Designing a nanobody against an archaeal exosome subunit

This exosome subunit from Euryarchaeota poses a problem of mixed chemistry. Its site spreads over strands and loops where hydrophobic side chains lie among acidic and basic ones, so a binder must cover the greasy parts without stranding charges away from water. All structures and binding effects here come from computation, and none has been measured.

Target sequence: MFHWLEVRAFCHATEDEEKVVAAMRTVLPEGEIRREKLGGHFGNPIVSLVARTERAADIRAVWCRLAQALGRDEILRGVAARLDEDAVFHMRLDKQRAFGGELTPAAEGDVIDVRAKVAAYPKKPEVVGRVFREFVEAL

Starting nanobody: QVQLQESGGGLVQPGGSLRLSCAASGSISSNTIVGWYRQAPGKQREPVAISLTEDLTKYAEPVKGRFTISRDNAQNKVYLQMNSLKPEDTAVYYCWLKRIFSEEESWGQGTQVTVSS

Backbone model:
Amino acid sequence: MFHWLEVRAFCHATEDEEKVVAAMRTVLPEGEIRREKLGGHFGNPIVSLVARTERAADIRAVWCRLAQALGRDEILRGVAARLDEDAVFHMRLDKQRAFGGELTPAAEGDVIDVRAKVAAYPKKPEVVGRVFREFVEAL
Amino acid sequence: QVQLQESGGGLVQPGGSLRLSCAASGSISSNTIVGWYRQAPGKQREPVAISLTEDLTKYAEPVKGRFTISRDNAQNKVYLQMNSLKPEDTAVYYCWLKRIFSEEESWGQGTQVTVSS
């Protein structure tokens, strides 16, 4: 159903990286977190953090947690707008609420970004959207 | 390596505005960080504005509130809107692109911005 799922966040110089990682772990509790320090010339360093899984069971568990926390209707709201041209679905969560363990949707800005590559053929928006909707509805 | 080409520089009076554009030869995506750097004569190249995502941007303190970075991923373009320009903004401005978790990093050739009466 999915090729992979990633949980992504930036850690700003003013933030506690352990808290950002913990927030990411409320979504995806297992797996390696890759870390890259960005902007050697920008004064205040920014760290890019990515947790990734390709295991179907882990991906399903993430969606089950999100469905329980947000509701299926929230996940399915505006699916076409949340799918990009590479068949990646984006679900954005409020970063500050996640520090407290609460999973809440966010529209934009400094978020915890859940990305999932939908396995669909042909890779067309209507097909990808249908595959994703059917998956969420069957949770 | 992605090639970057800047345009929109020029001579402008203090208080004026300019819009810089940068065309990328390859895709700009959600894994792509783009930005603008500048180098004044006799100074080191410094960051001006960085777009971490379409919705998350950072600015150098001297330009906050005056400059706005934006991007158009569909068109592979990056922009810098510069308002309330000051003589100290005079520099060569460089477009910059970095792919997250990749060694791919690209610089444009630069475009001159001169703020003078």
């Amino acid at each position: 159903m999915f090729h992979w799922l990633e949980v992504r966040a930036f850690c700003h110089a003013t933030e506690d990286e352990e808290k950002v990682v913990a927030a990411m772990r409320t979504v995806l509790p297992e797996g390696e977190i890759r870390r890259e320090k960005l902007g050697g010339h920008f004064g205040n360093p920014i760290v890019s953090l990515v947790a990734r899984t390709e295991r179907a069971a882990d991906i399903r568990a993430v969606w089950c947690r999100l469905a329980q926390a947000l509701g299926r209707d929230e996940i399915l709201r505006g699916v076409a707008a949340r799918l990009d041209e590479d068949a990646v679905f984006h679900m954005r969560l409020d970063k500050q609420r996640a520090f407290g363990g609460e999973l809440t949707p966010a529209a934009e800005g400094d978020v915890i970004d859940v990305r999932a590559k939908v396995a669909a053929y042909p890779k067309k928006p209507e097909v990808v959207g249908r595959v994703f909707r059917e998956f969420v509805e069957a949770l | 390596q992605v090639q970057l080409q800047e345009s929109g520089g020029g001579l402008v009076q203090p208080g004026g505005s300019l819009r810089l554009s940068c065309a990328a030869s390859g895709s700009i995506s959600s894994n792509t960080i783009v930005g603008w750097y500048r180098q004044a004569p006799g100074k080191q190249r410094e960051p001006v504005a960085i777009s971490l995502t379409e919705d998350l941007t950072k600015y150098a303190e001297p330009v906050k509130g005056r400059f706005t970075i934006s991007r158009d991923n569909a068109q592979n373009k990056v922009y810098l809107q510069m308002n309330s320009l000051k003589p100290e903004d005079t520099a060569v401005y460089y477009c910059w692109l970095k792919r997250i978790f990749s060694e791919e990093e690209s610089w444009g050739q630069g475009t001159q911005v001169t703020v003078s009466s």

Numbering runs sequentially along each chain, not by an antibody scheme. Substitutions are always in the binder, and each variant is built from and compared with the best design so far.

1. I to F at position 33 in CDR1 accompanies L to I at position 56 in CDR2. Originally, I33 rests on target L38, and L56 on target F10 and D110. The variant is predicted to bind more weakly. F33 adds target F10 and I56 keeps the leucine's partners, so the contacts offer no clear explanation.

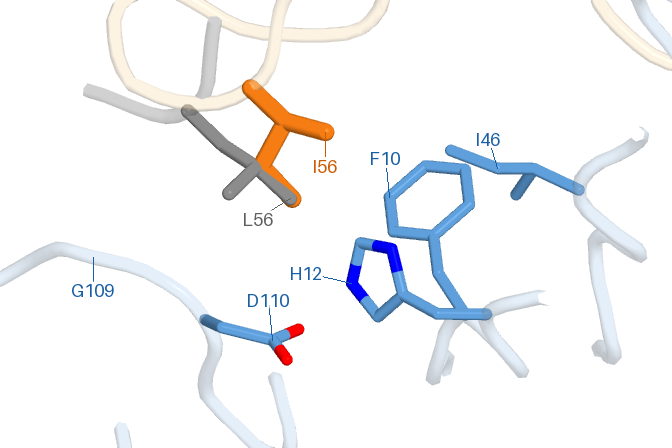
L to I at position 56 near target F10 and D110, with the old side chain gray, the new one orange and target residues blue. In every panel, a dashed line is a polar contact in that particular model; the text counts only contacts that most of the models share.

2. N to G at position 31 in CDR1 comes with F to P at position 101 in CDR3. N31 hydrogen-bonds to target R8 and R115. F101 lies across target R34, R35, E36, S48 and V50, with a backbone hydrogen bond to E36. Predicted binding is much weaker. The binder shifts, G31 keeps only a backbone bond to R8, and P101 merely grazes the target. Proline lacks both an aromatic face and a backbone NH, which may matter, though the glycine could contribute.

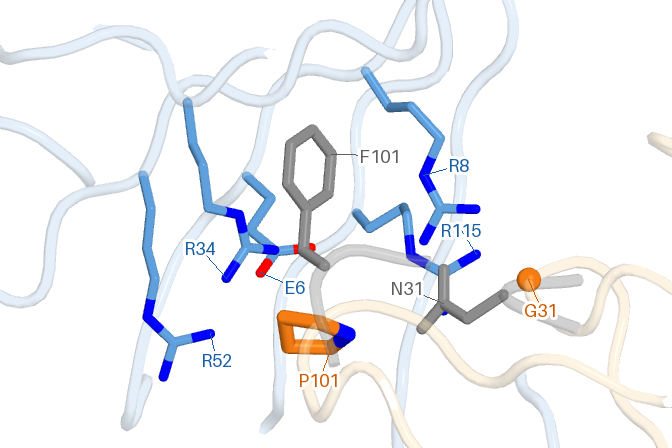
F to P at position 101 and N to G at position 31, with target R8, R34 and R115.

3. F to S at position 101 changes only the residue lying over the target strands at R34 to E36, S48 and V50. This variant is predicted to bind much more weakly, and no reliable binding arrangement emerges. Serine can still offer backbone hydrogen bonds, so the missing ring is the likely cause.

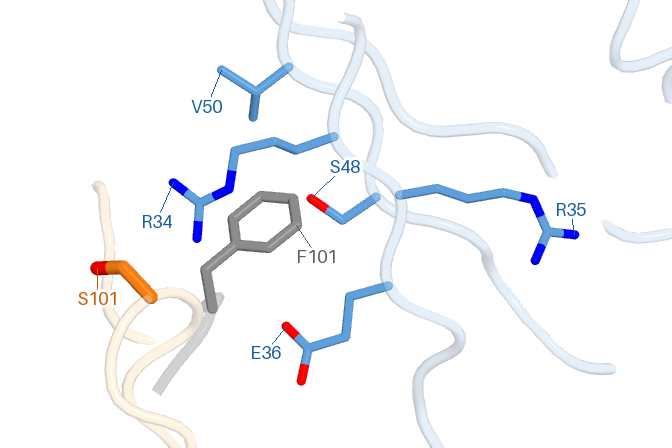
F to S at position 101, set against target R34, E36 and V50.

4. S to E at position 30 in CDR1 is paired with L to S at position 56. S30 hydrogen-bonds to target R115, while L56 covers target F10 and D110. The pair is predicted to bind more weakly. E30 forms a salt bridge with R115 but approaches acidic target D113, and S56 only brushes target G109. Repulsion or lost packing could each outweigh the new bridge.

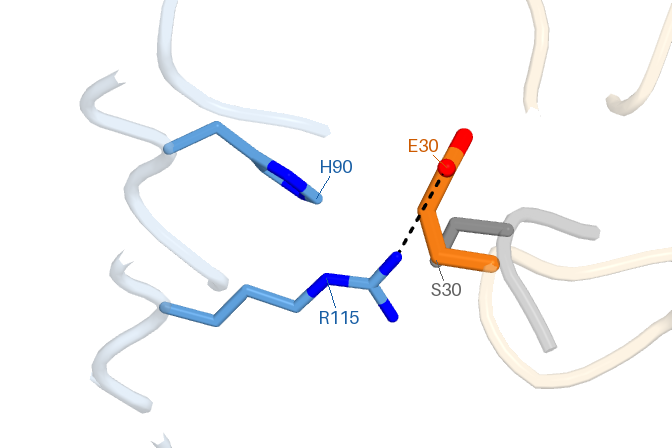
S to E at position 30, beside target H90 and R115.

5. D to E at position 55 in CDR2 joins F to V at position 101. D55 sits against the like-charged target E108, and F101 covers the strands around target V50. The prediction is much weaker binding. The nanobody has no dependable placement. Losing the ring again could be enough, although the glutamate's share is unknown.

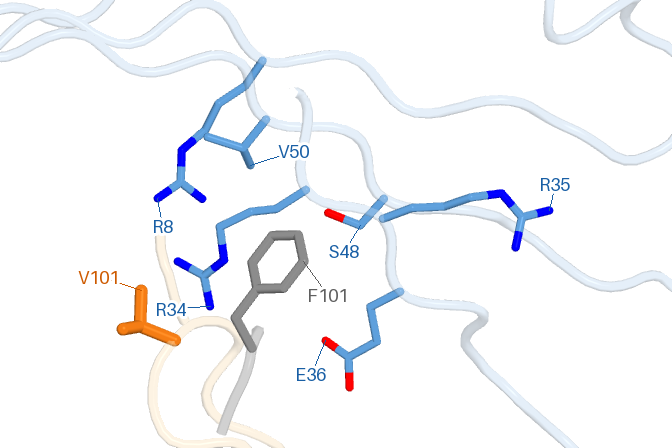
F to V at position 101, set against target R34, E36 and V50.

6. D to K at position 55 reverses the charge next to target E108. Predicted binding is essentially unchanged, and the aspartate stays. K55 touches E108 without a salt bridge, suggesting that charge alone counts for little here, perhaps because water screens it.

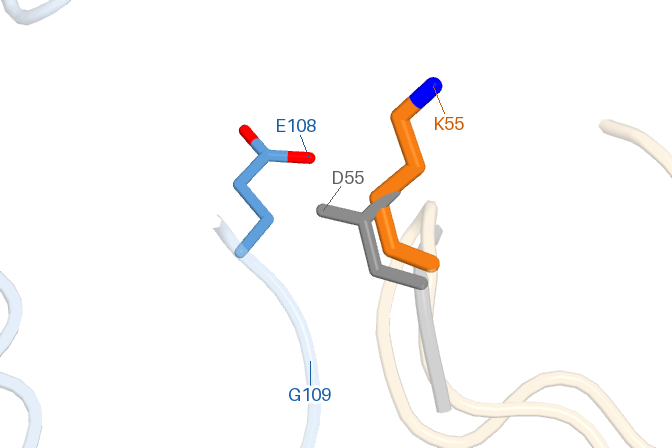
D to K at position 55, beside target E108 and G109.

7. Y to D at position 59 replaces a CDR2 residue that just skims target F42. The variant is predicted to bind about as tightly and is not kept. D59 makes no lasting contact, and binder K58 loses its packing on F42. The tyrosine appears peripheral to the interface.

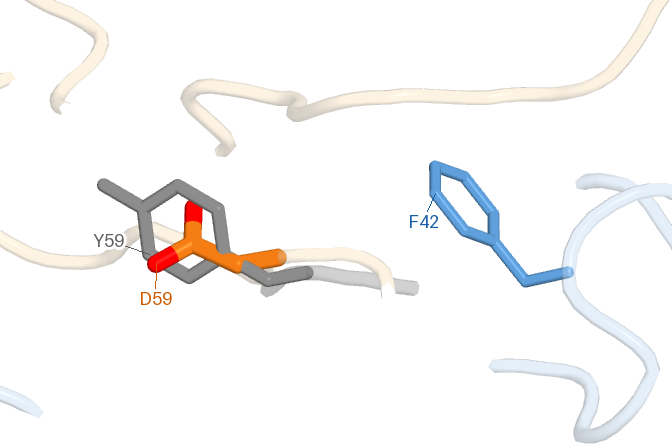
Y to D at position 59, near target F42.

8. D to T at position 55 and L to Y at position 56 alter the neighbors touching target E108, F10 and D110. The variant is predicted to bind more tightly, and both substitutions are carried forward. T55 still meets E108 and gains a backbone-to-backbone hydrogen bond with target G109. Y56 packs against target F10, H12, G109 and D110 and hydrogen-bonds to H12. A ring with a polar tip plausibly suits this partly polar patch, but the gain belongs to the pair.

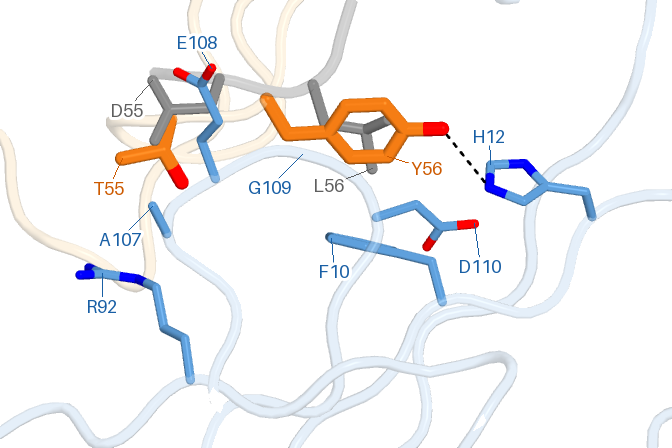
L to Y at position 56 and D to T at position 55, with target F10, H12 and A107 to D110.

9. L to M at position 52 in CDR2 comes with Y to T at position 56. L52 contacts target F10 and I46 in the starting design, and Y56 spans target F10, H12, G109 and D110. Binding is predicted to be much weaker, with no trustworthy arrangement of the complex. Disturbing two neighbors of F10 at once may undo the packing around it.

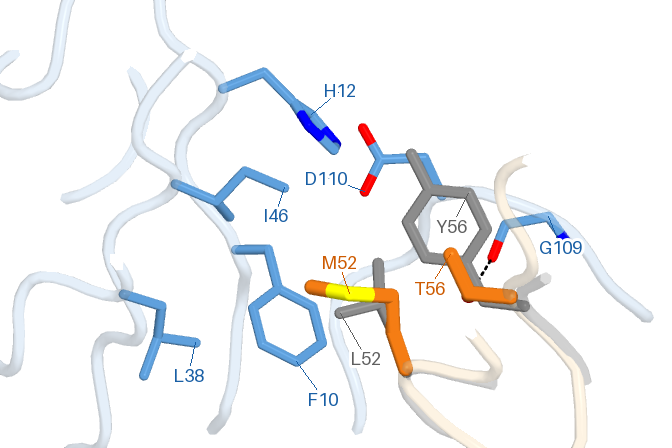
Y to T at position 56 and L to M at position 52, with target F10, H12 and I46.

10. I to L at position 100 reshapes a CDR3 side chain that touches target F10. This variant is predicted to bind more tightly and becomes the best design so far. L100 packs on target L38 instead. The two residues are isomers, so shape probably matters, with leucine branching farther from the backbone.

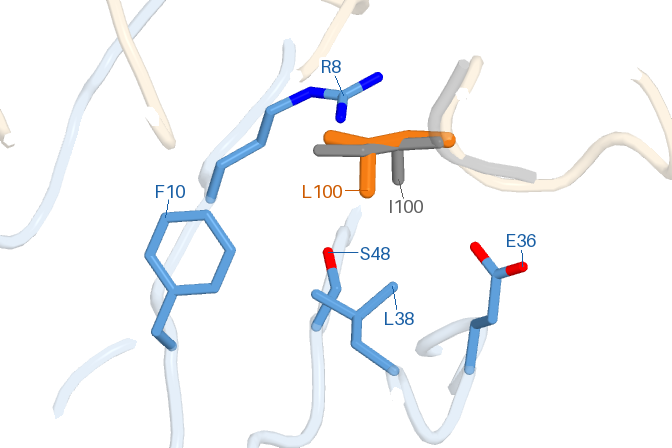
I to L at position 100, with target F10, L38 and S48.

11. F to D at position 101 is combined with S to G at position 102. F101 covers target R34 to E36 and V50, while S102 only grazes E36. Much weaker binding is predicted. Neither new residue holds a contact, and binder L100 leaves target L38. Despite the target arginines nearby, a carboxylate seems a poor substitute for the ring, and glycine may loosen the loop further.

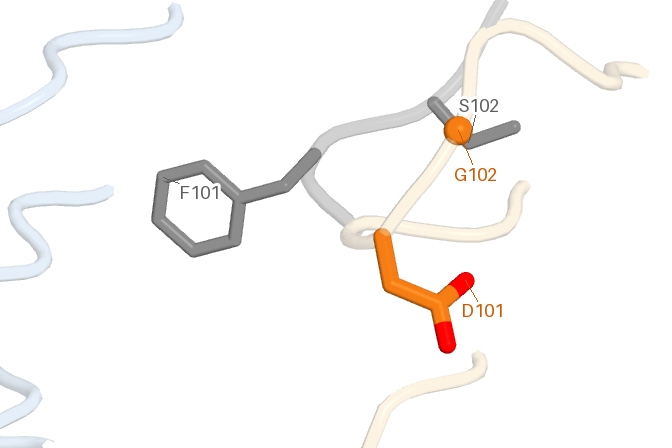
F to D at position 101 and S to G at position 102.

12. T to Y at position 55 enlarges the residue that touches target E108 and bonds to the backbone of G109. The variant is predicted to bind more weakly. Y55 keeps both interactions, reaches target R92 and V111, and hydrogen-bonds to target D113, while binder N31 loses its bond to target R8. Burying charged groups may cost more than the extra packing returns, but the contacts do not settle this.

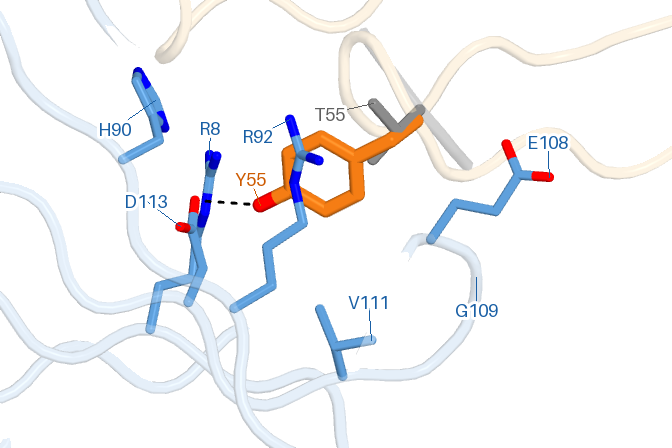
T to Y at position 55, with target R92, E108, V111 and D113.

13. L to S at position 100 accompanies F to Y at position 101, changing the residues on target L38 and on the strands around target V50. The pair is predicted to bind much more weakly. The binder moves, S100 scarcely reaches target R8, and Y101 hydrogen-bonds to target E6 while losing E36. Either the lost hydrophobic bulk or the added hydroxyl could be responsible.

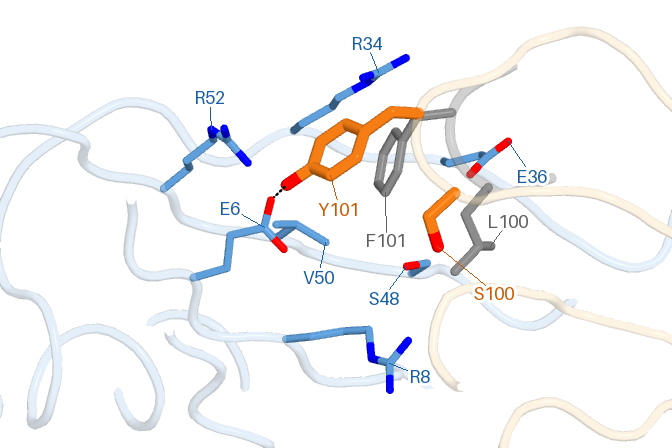
F to Y at position 101 and L to S at position 100, with target E6, R8, E36 and V50.

14. Y to R at position 56 replaces the ring on target F10, H12, G109 and D110. Predicted binding is much weaker, and the complex takes no credible form. Arginine could in principle pair with D110, so this single substitution suggests that the patch favors ring packing and the bond to H12 over a complementary charge.

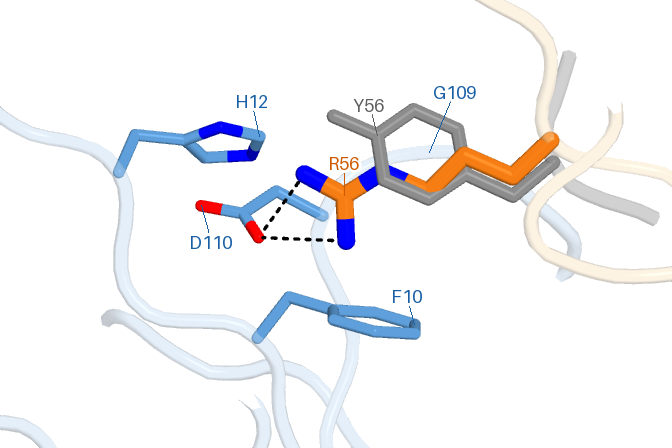
Y to R at position 56, with target F10, H12 and D110.

15. L to Y at position 100 changes the side chain resting on target L38. The variant is predicted to bind more tightly, and the tyrosine is kept. Y100 touches target F10, L38 and S48, combining the partners of the earlier isoleucine and leucine. This broader coverage probably outweighs the CDR1 hydrogen bonds lost as that loop's contacts rearrange.

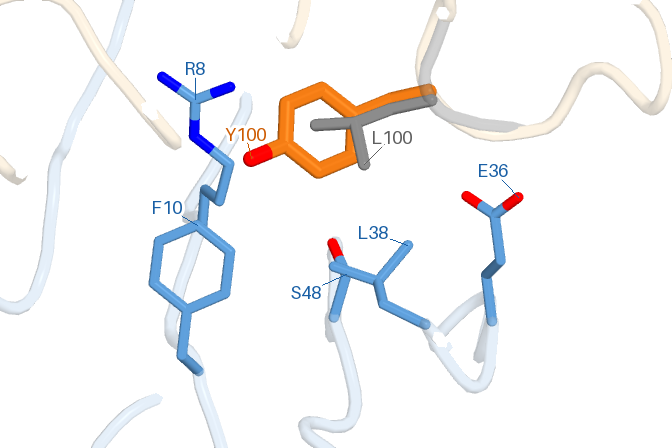
L to Y at position 100, with target F10, L38 and S48.

16. Y to T at position 56 is joined by K to R at position 98 in CDR3. Y56 lies on target F10 and H12, and K98 forms a salt bridge with target E36. The variant is predicted to bind much more weakly. R98 preserves the bridge, but T56 offers only a hydrogen bond to the backbone of target G109, and binder T55 and Y100 each lose a contact. The missing ring is the likelier cause, though arginine is not tested alone.

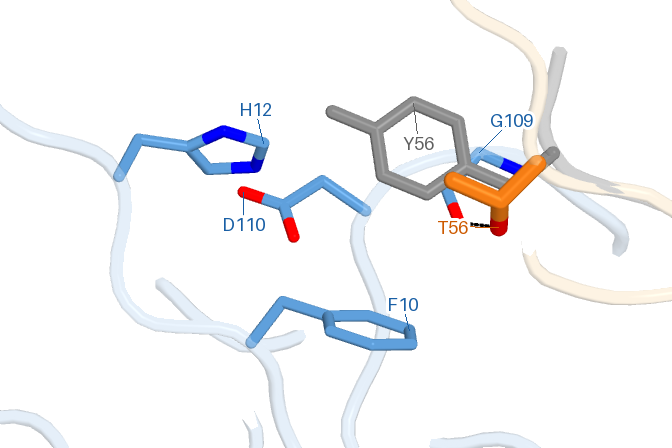
Y to T at position 56, with target F10, H12 and G109.

17. Y to V at position 100 shrinks the side chain spanning target F10, L38 and S48. Binding is predicted to be much weaker. V100 makes only glancing contact with target E36 and S48, so hydrophobicity without reach appears insufficient.

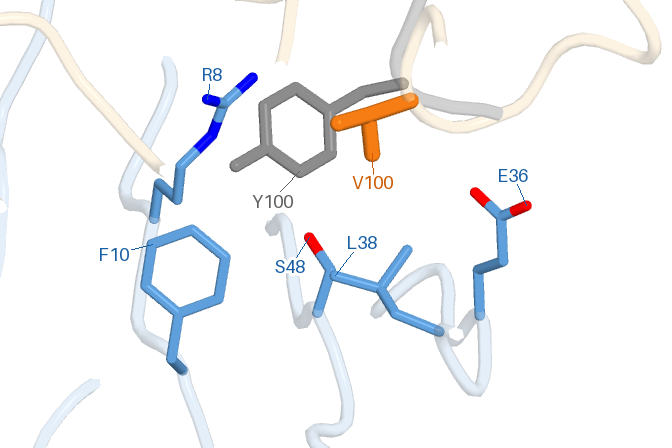
Y to V at position 100, with target F10, L38 and S48.

The best design overall is variant 15, which carries T55, Y56 and Y100. It is predicted to bind much more tightly than the starting nanobody, with a confidently modelled interface.

Final sequence: QVQLQESGGGLVQPGGSLRLSCAASGSISSNTIVGWYRQAPGKQREPVAISLTETYTKYAEPVKGRFTISRDNAQNKVYLQMNSLKPEDTAVYYCWLKRYFSEEESWGQGTQVTVSS

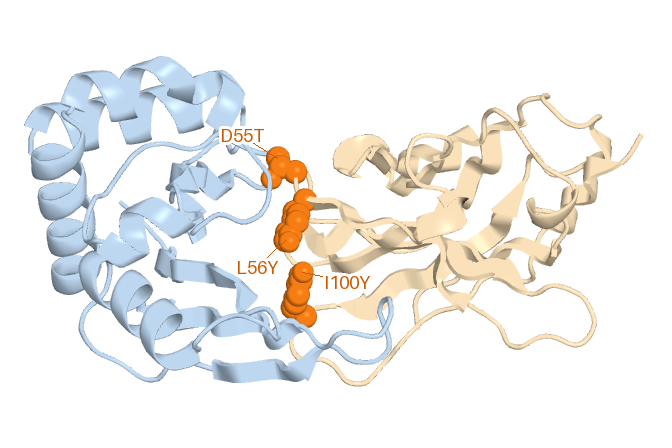
The final complex, with the target pale blue, the binder pale orange and the side chains that differ from the start as orange spheres.

The predictions favor three aromatic side chains on the binder: tyrosine at 56 against target F10 and H12, tyrosine at 100 across target F10, L38 and S48, and phenylalanine at 101 over target R34 to E36 and V50. Beside Y56, they favor a compact threonine at 55, whose backbone bonds to target G109. The final model also has binder K98 paired with target E36 and framework residues against target H41 and F42, though their contributions are not isolated. The predictions argue against small or charged replacements for the three rings, against tyrosine at 55, and against assuming that an extra contact or an opposite charge will help.